A binder for this site on a bacterial DUF1330 domain-containing protein has to cover a helical face of small, nonpolar side chains while accommodating the acidic and basic residues around it. Burying the former is favorable, but burying a charge without a partner is costly.

Target sequence: MSKVIQVVVYKSVSDPEKLAAYAVLARPAMEKAGAKFIARGVPFAVKEDGEAVRTIVIEWESMEAAENGYNSPDYQNALKALDNGAKRAFMYLDAD

Starting nanobody: DVQLVESGGGLVQPGGSLRLSCAASGFTISDYFMSWFRQAPGKEREFIGAISGKSGKTYYAVSEKGRFTISRDNSKNTLYLQMNSLRPEDTAVYYCAAHKIDDDYADFDPLSYWGQGTLVTVSS

Predicted structure:
Amino acid sequence: MSKVIQVVVYKSVSDPEKLAAYAVLARPAMEKAGAKFIARGVPFAVKEDGEAVRTIVIEWESMEAAENGYNSPDYQNALKALDNGAKRAFMYLDAD
Amino acid sequence: DVQLVESGGGLVQPGGSLRLSCAASGFTISDYFMSWFRQAPGKEREFIGAISGKSGKTYYAVSEKGRFTISRDNSKNTLYLQMNSLRPEDTAVYYCAAHKIDDDYADFDPLSYWGQGTLVTVSS
């Protein structure tokens, strides 16, 4: 089936320590689930109403793989560590 | 020069215990998240757990069964892994890692430093 692109945009970070814990736990969980990180960071250029906020682009083999990653026990454990320390938008698109 | 040096590995009988140490130099572990991983022969590297150098709060992989305890001593700039009730399947090279907390890198890829590993063999 078609590959899926996940775009993550950070809205705010209220607790950098919790975000760090999340990152350390989430990285191995996402890799085990098959995430392929395409791009990440703060945009170095923006146009129109774009915002230079932390952004991540991930490629998945399928939406099922992305769902399995999100629902995995290890990733859910990472979400518990995040504990409202950041607000993010997760958006999923069909890859061209 | 950033360096992480693991020690304390060796041969131990099933049911035994070991304490691994990870001595850090070139940086202060209280500013980092510290973690332990292991890699068994022919397997991918497996996350064991992490500790905030600042707060001392610990985080473990879901598969961890409570036999391993992570701690640190900021005054000695050293990370520890206490392993109890060891089993043959715990045989692996154990690595410590330091993860720099940076707003630009905090999501899924913090800048990380790795030690060379210490071998633990559990065999009768």

Nothing was tested at the bench; all structures and binding effects were computed. A script made each variant by editing the reference, the best design up to that point. Numbering runs sequentially along each chain rather than by an antibody scheme. Edited residues are always the binder's, and their contact partners the target's.

## Variant 1

Y59F+D109H altered a CDR2 tyrosine lying against target A21, L25 and A81, and a CDR3 aspartate salt-bridged to R27. The pair was predicted to be harmful. F59 kept the same partners, but H109 made no lasting contact, suggesting that the lost charge pair was the main cost.

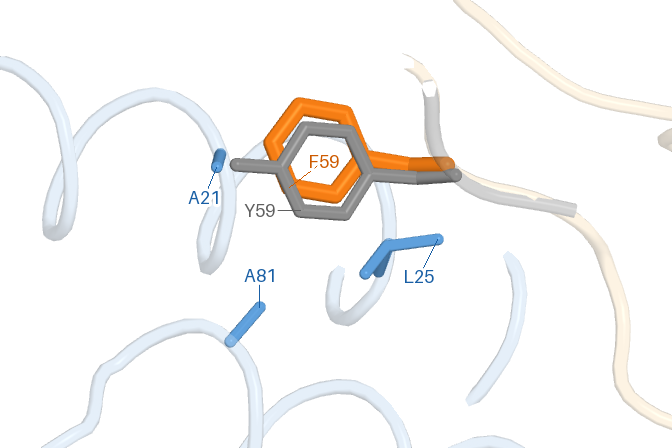
Y59F beside target A21, L25 and A81, with the old side chain gray, the new one orange and target residues blue. The close-ups each come from a single predicted structure, whose polar contacts are dashed; the text counts only contacts that most of the models share.

## Variant 2

Before F33L+S52A+D103P, F33 in CDR1 covered target E17, A20, A21 and V24, S52 hydrogen-bonded to E17, and D103 grazed R54. The variant was predicted to bind more tightly and became the reference. L33 kept the nonpolar partners, A52 rested against E17, and P103 met V13 and P16. The backbone of binder residues 53–55 gained hydrogen bonds to E17. Smaller side chains may have let the glutamate settle into CDR2, although no edit was tested alone.

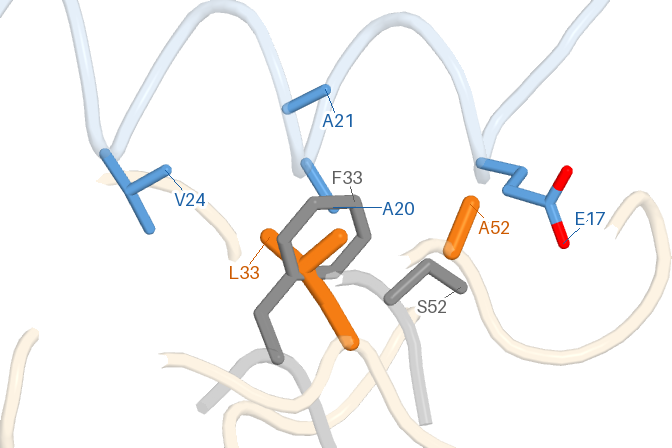
F33L+S52A with target E17, A20, A21 and V24.

## Variant 3

L33H+Y105N+F108M replaced the leucine on target A20, A21 and V24, along with CDR3 aromatics that now only brushed R54 and R40, respectively. A much weaker binder was expected. The complex could not be modelled reliably; polar histidine may have been a poor match for the nonpolar patch.

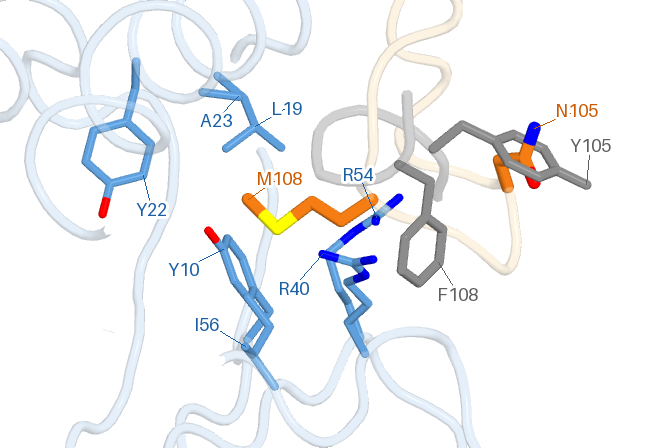
Y105N+F108M with target residues including Y22, R40 and R54.

## Variant 4

K57R+L111V changed a CDR2 lysine and a CDR3 leucine, neither in stable contact with the target. The edits were predicted to be helpful, and both were carried forward. R57 formed salt bridges with target D15 and E17 and lay against K18 despite their like charges. V111 remained unengaged, so arginine's broad, charged head was the likelier contributor.

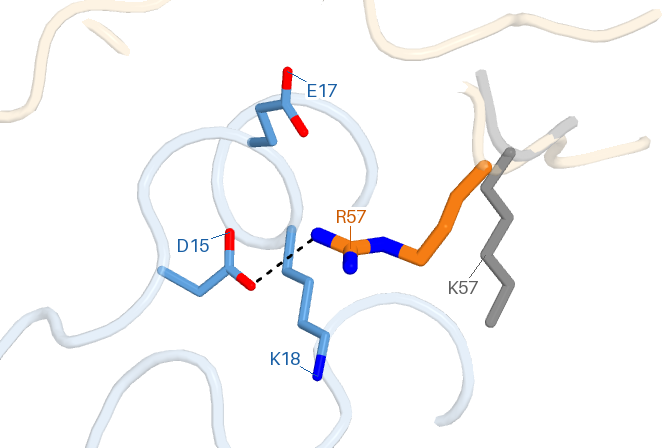
K57R near target D15, E17 and K18.

## Variant 5

In G53S+F108Y, the outgoing glycine had lightly touched target E17, and the phenylalanine had rested on R40. Predicted binding was far weaker. The S53 backbone bonded to E17, while Y108 lay among Y22, R27, F37 and I56, hydrogen-bonding to the first two. Binder R57 lost its salt bridges, so accommodating the new residues may have disturbed CDR2.

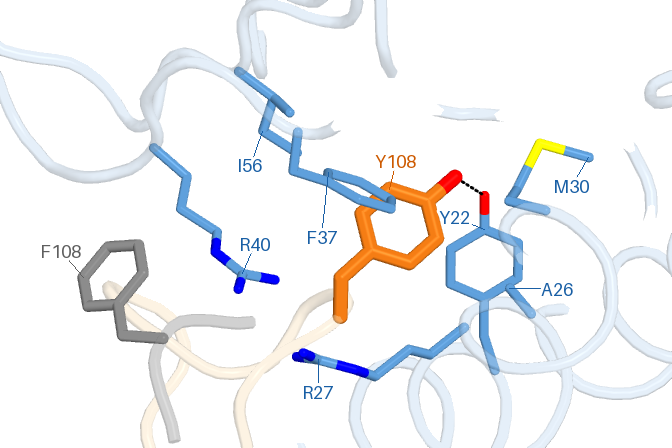
F108Y with target Y22, R27, F37, R40 and I56, the old binder superimposed on the new pose.

## Variant 6

S55K+A106P removed a serine that held target E17 through both backbone and side chain, and an alanine that skimmed R54. This combination was predicted to be very harmful. P106 reached L19 and made a backbone bond to R54, but K55 disengaged and binder R57 lost its bridge to E17. The CDR3 gains apparently could not offset a looser hold on the glutamate.

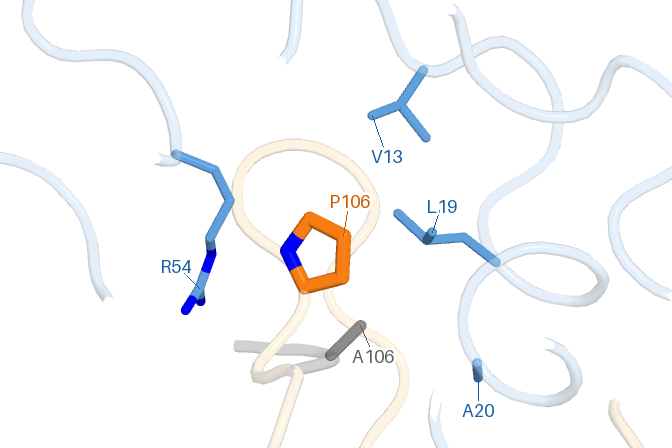
A106P among target V13, L19, A20 and R54.

## Variant 7

A52S+A106W+F108L edited residues that lay on target E17, grazed R54 and leaned on R40, respectively. The variant was expected to be a weaker binder. S52 scarcely met E17 and W106 found no steady partner, while L108 retained R40 and added a backbone bond to R27. Poorer packing at position 52 may have contributed.

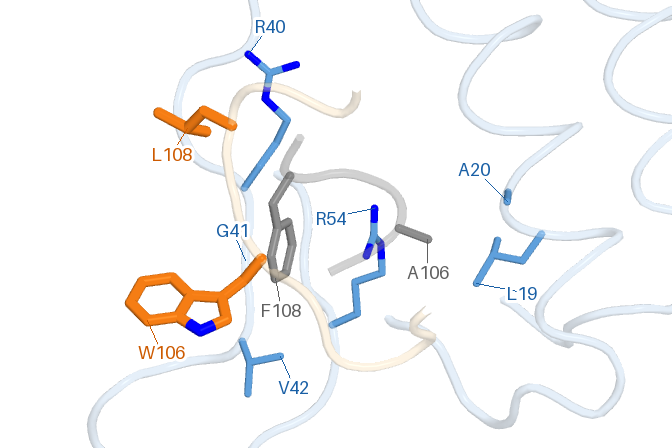
A106W+F108L with target L19, R40, V42 and R54.

## Variant 8

Ahead of K54P+I101A, the K54 backbone bonded to target E17, and I101 in CDR3 covered P16 and E17. The result was predicted to bind much more weakly. Both new residues made only glancing contact, and binder R57 lost D15 and K18. Proline has no backbone NH to donate and alanine fills less space, so either could have been responsible.

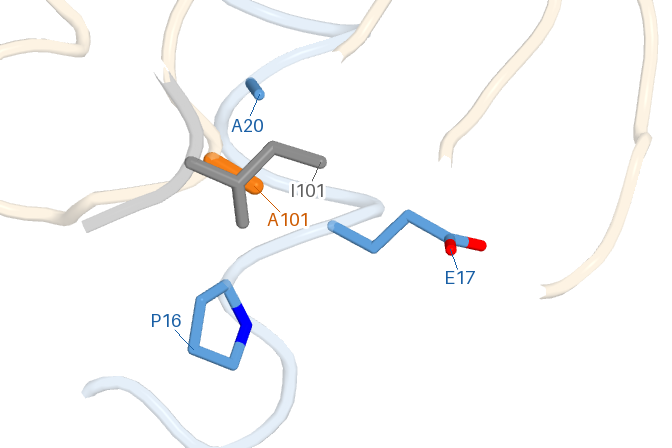
I101A beside target P16, E17 and A20.

## Variant 9

A52S+R57K+P103D restored three starting residues, replacing the alanine on target E17, the arginine bridging D15 and E17, and the proline on P16. The reversal was predicted to be harmful. S52 hydrogen-bonded to E17 and the D103 backbone to R54, but K57 held no partner. The new bonds seemingly did not repay the lost salt bridges and packing.

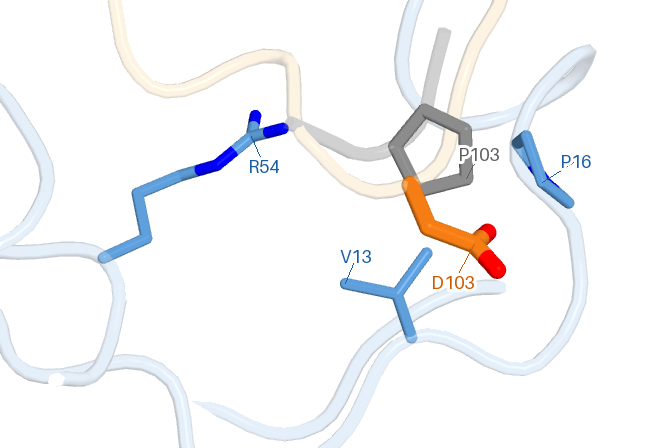
P103D with target V13, P16 and R54.

## Variant 10

I101V+Y105Q+P110D fell within CDR3, where I101 contacted target P16 and E17, Y105 brushed R54, and P110 grazed V24 and R27. A stronger binder was expected, and it became the reference. V101 sat against E17 and A20, whereas Q105 and D110 had no persistent contacts. Binder P103 shifted from P16 to L19, and binder F108 from R40 to A20 and A23, suggesting a better fit of the loop on the nonpolar helix face.

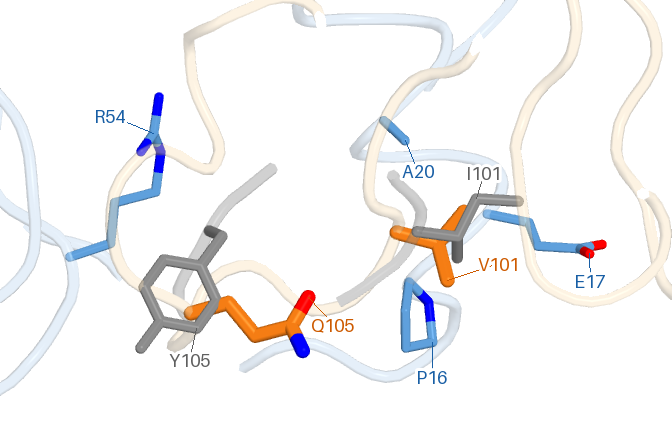
I101V+Y105Q near target P16, E17, A20 and R54.

## Variant 11

R57G+Y59W replaced the arginine, now paired with target D15 and touching K18, and the tyrosine over A21 and A81. The edits were predicted to be harmless but brought no gain and were not kept. G57 made no stable contact and binder G53 lost its bond to E17, while W59 covered K18 as well as A21 and A81. Either the larger ring compensated or the arginine mattered little here.

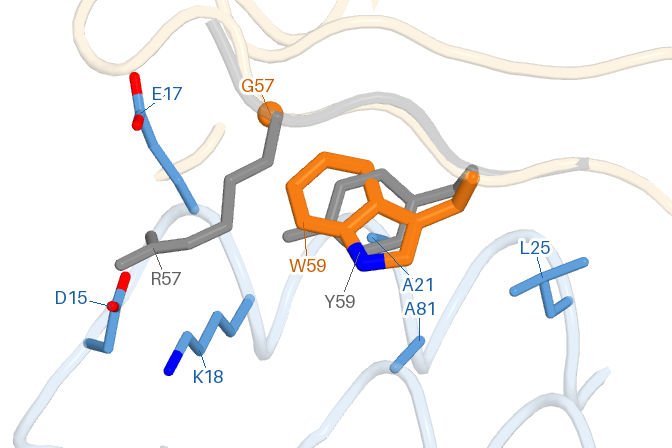
R57G+Y59W with target D15, K18, A21 and A81.

## Variant 12

A52S+S55D+F108L changed two CDR2 partners of target E17 and the phenylalanine on A20, A23 and R54. Much weaker binding was predicted. S52 bonded to E17 and L108 contacted L19, A23 and R54, but D55 brought a negative charge next to E17, and binder R57 lost D15. Repulsion between carboxylates was a plausible cause.

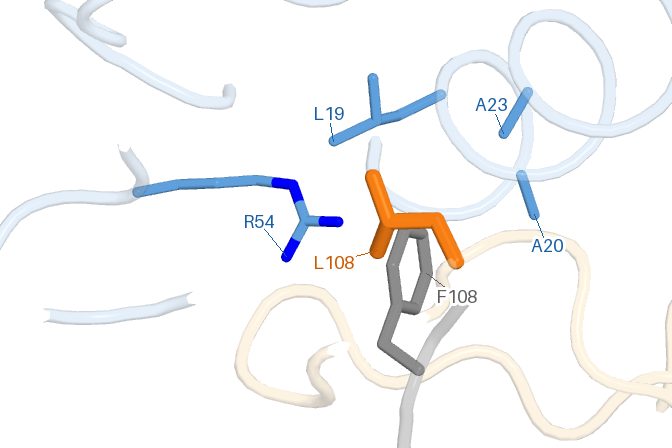
F108L among target L19, A20, A23 and R54.

## Variant 13

L33Y+K100Y put tyrosines in place of the leucine covering target A20, A21 and V24 and a CDR3 lysine that just reached A20. The pair was predicted to be strongly harmful, and no dependable binding arrangement emerged. Phenylalanine had fitted at position 33 in the starting design, so ring size alone was an incomplete explanation.

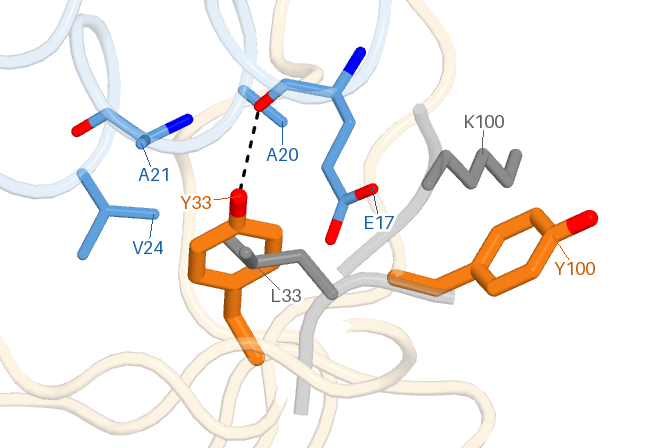
L33Y+K100Y with target E17, A20, A21 and V24.

## Variant 14

Before G53I+D104Y+D109P, the G53 backbone bonded to target E17 and D104 skimmed V42. D109 formed a salt bridge with R54, lay against R40 and made a backbone bond to R27. The variant was expected to be a far weaker binder. Its placement was uncertain, leaving crowding in CDR2 and loss of the acid at 109 as conjectures.

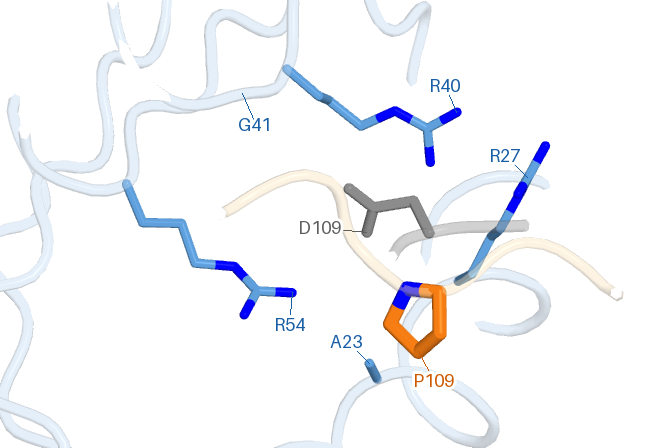
D109P near target R27, R40 and R54.

## Variant 15

V101N+P103L+D109R exchanged the valine on target E17 and A20, the proline on V13 and L19, and the aspartate among the arginines. It was predicted to bind far more weakly. N101 bonded to the P16 backbone and L103 kept the proline's partners, but R109 sat against R27 and R40 without the bridge to R54. Charge reversal in this basic patch probably contributed.

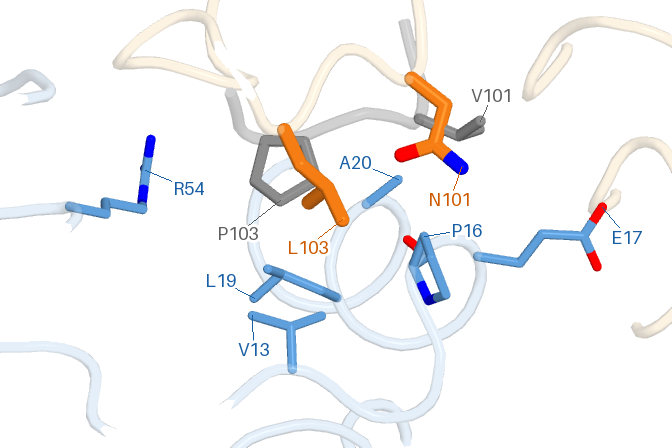
V101N+P103L with target V13, P16, E17, L19 and A20.

## Variant 16

G53P+S55D+R57S removed two CDR2 residues hydrogen-bonded to target E17 and the arginine paired with D15. Weaker binding was expected. P53 merely rested on E17, D55 placed a like charge beside it, and S57 was unengaged. The loop had apparently become less suited to the target's acids.

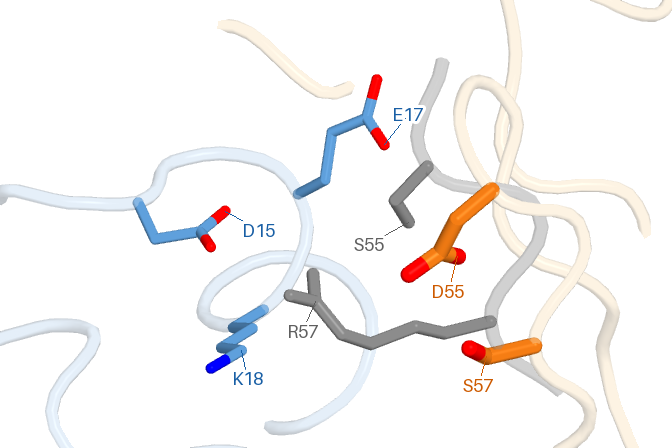
S55D+R57S beside target D15, E17 and K18.

## Variant 17

In K54Y+S55I+D109Q, the first two positions had bonded to target E17, and the third had bridged to R54. These edits were predicted to be very harmful. Q109 hydrogen-bonded to R40 and R54, but Y54 hardly reached E17, and binder residues 52, 53 and 55 lost their hold on it. Both the disrupted CDR2 network and the neutralized acid could have mattered.

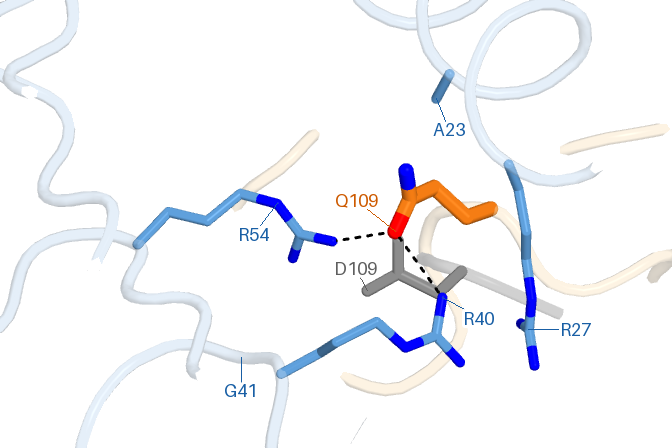
D109Q with target A23, R27, R40 and R54.

## Variant 18

K54Y+Y59V+F108E altered a backbone partner of target E17, the ring on A21 and A81, and the ring on A20, A23 and R54. A much weaker binder was predicted, with no trustworthy model of the complex. Stripping aromatic cover from the alanines may have been costly, but no contacts could confirm this.

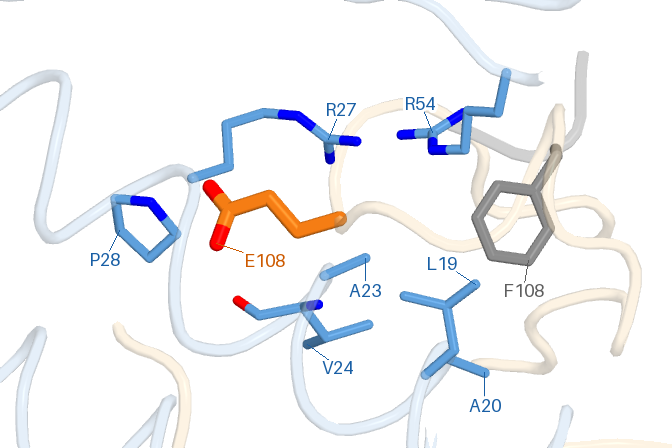
F108E near target A20, A23 and R54, with the variant superimposed on the earlier design's pose.

## Variant 19

K54G+R57K+V111D replaced the lysine whose backbone bonded to target E17, the arginine on D15 and K18, and a valine with no steady partner. The variant was predicted to bind much more weakly. None of the new residues held the target, binder G53 lost its bond to E17, and binder F108 left A23. A second consecutive glycine may have made CDR2 too flexible.

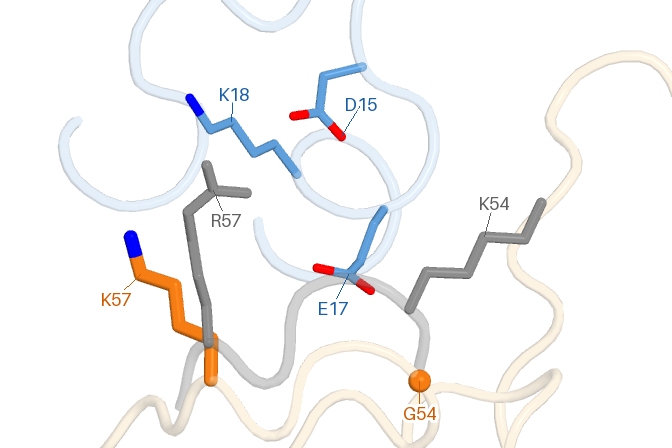
K54G+R57K with target D15, E17 and K18.

## Final design and site preferences

The best design was variant 10, carrying F33L+S52A+K57R+I101V+D103P+Y105Q+P110D+L111V. It was predicted to bind far more tightly than the starting nanobody, and its interface was modelled with confidence.

Final sequence: DVQLVESGGGLVQPGGSLRLSCAASGFTISDYLMSWFRQAPGKEREFIGAIAGKSGRTYYAVSEKGRFTISRDNSKNTLYLQMNSLRPEDTAVYYCAAHKVDPDQADFDDVSYWGQGTLVTVSS

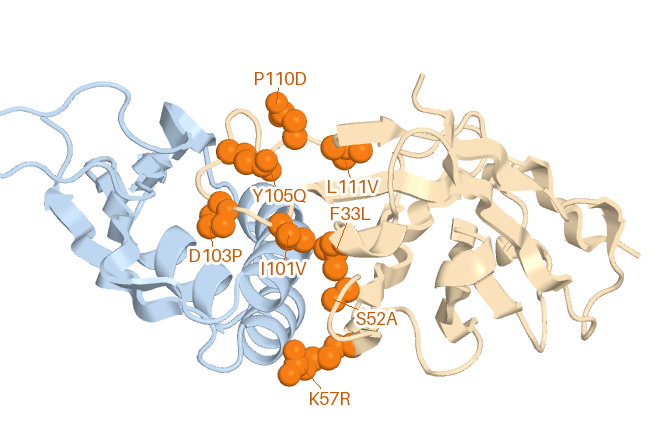
The final complex, with the target pale blue, the binder pale orange and side chains that differ from the start as orange spheres.

The predictions favored a CDR2 that cradled target E17, with small, nonpolar A52, backbone hydrogen bonds from G53, K54 and S55, and the S55 hydroxyl. Arginine at binder position 57 reached target D15 where lysine did not, although it was dispensable alongside W59.

Along the helix, they favored nonpolar cover: binder L33 over target A20, A21 and V24, V101 on A20, P103 on V13 and L19, an aromatic at 59 over A21 and A81, and F108 on A20 and A23. Binder F47, Y60, V62 and H99 also made contact but were never varied. At the basic edge formed by target R27, R40 and R54, aspartate was preferred at binder position 109.

Because edits always came in groups, individual preferences remain inferences. With that caveat, the predictions argued against histidine or tyrosine at binder position 33, replacing G53, proline or glycine at 54, charged or bulky residues at 55, and giving up F108 or the negative charge at 109. Added contacts elsewhere did not rescue variants that lost the S55 hydrogen bonds to target E17.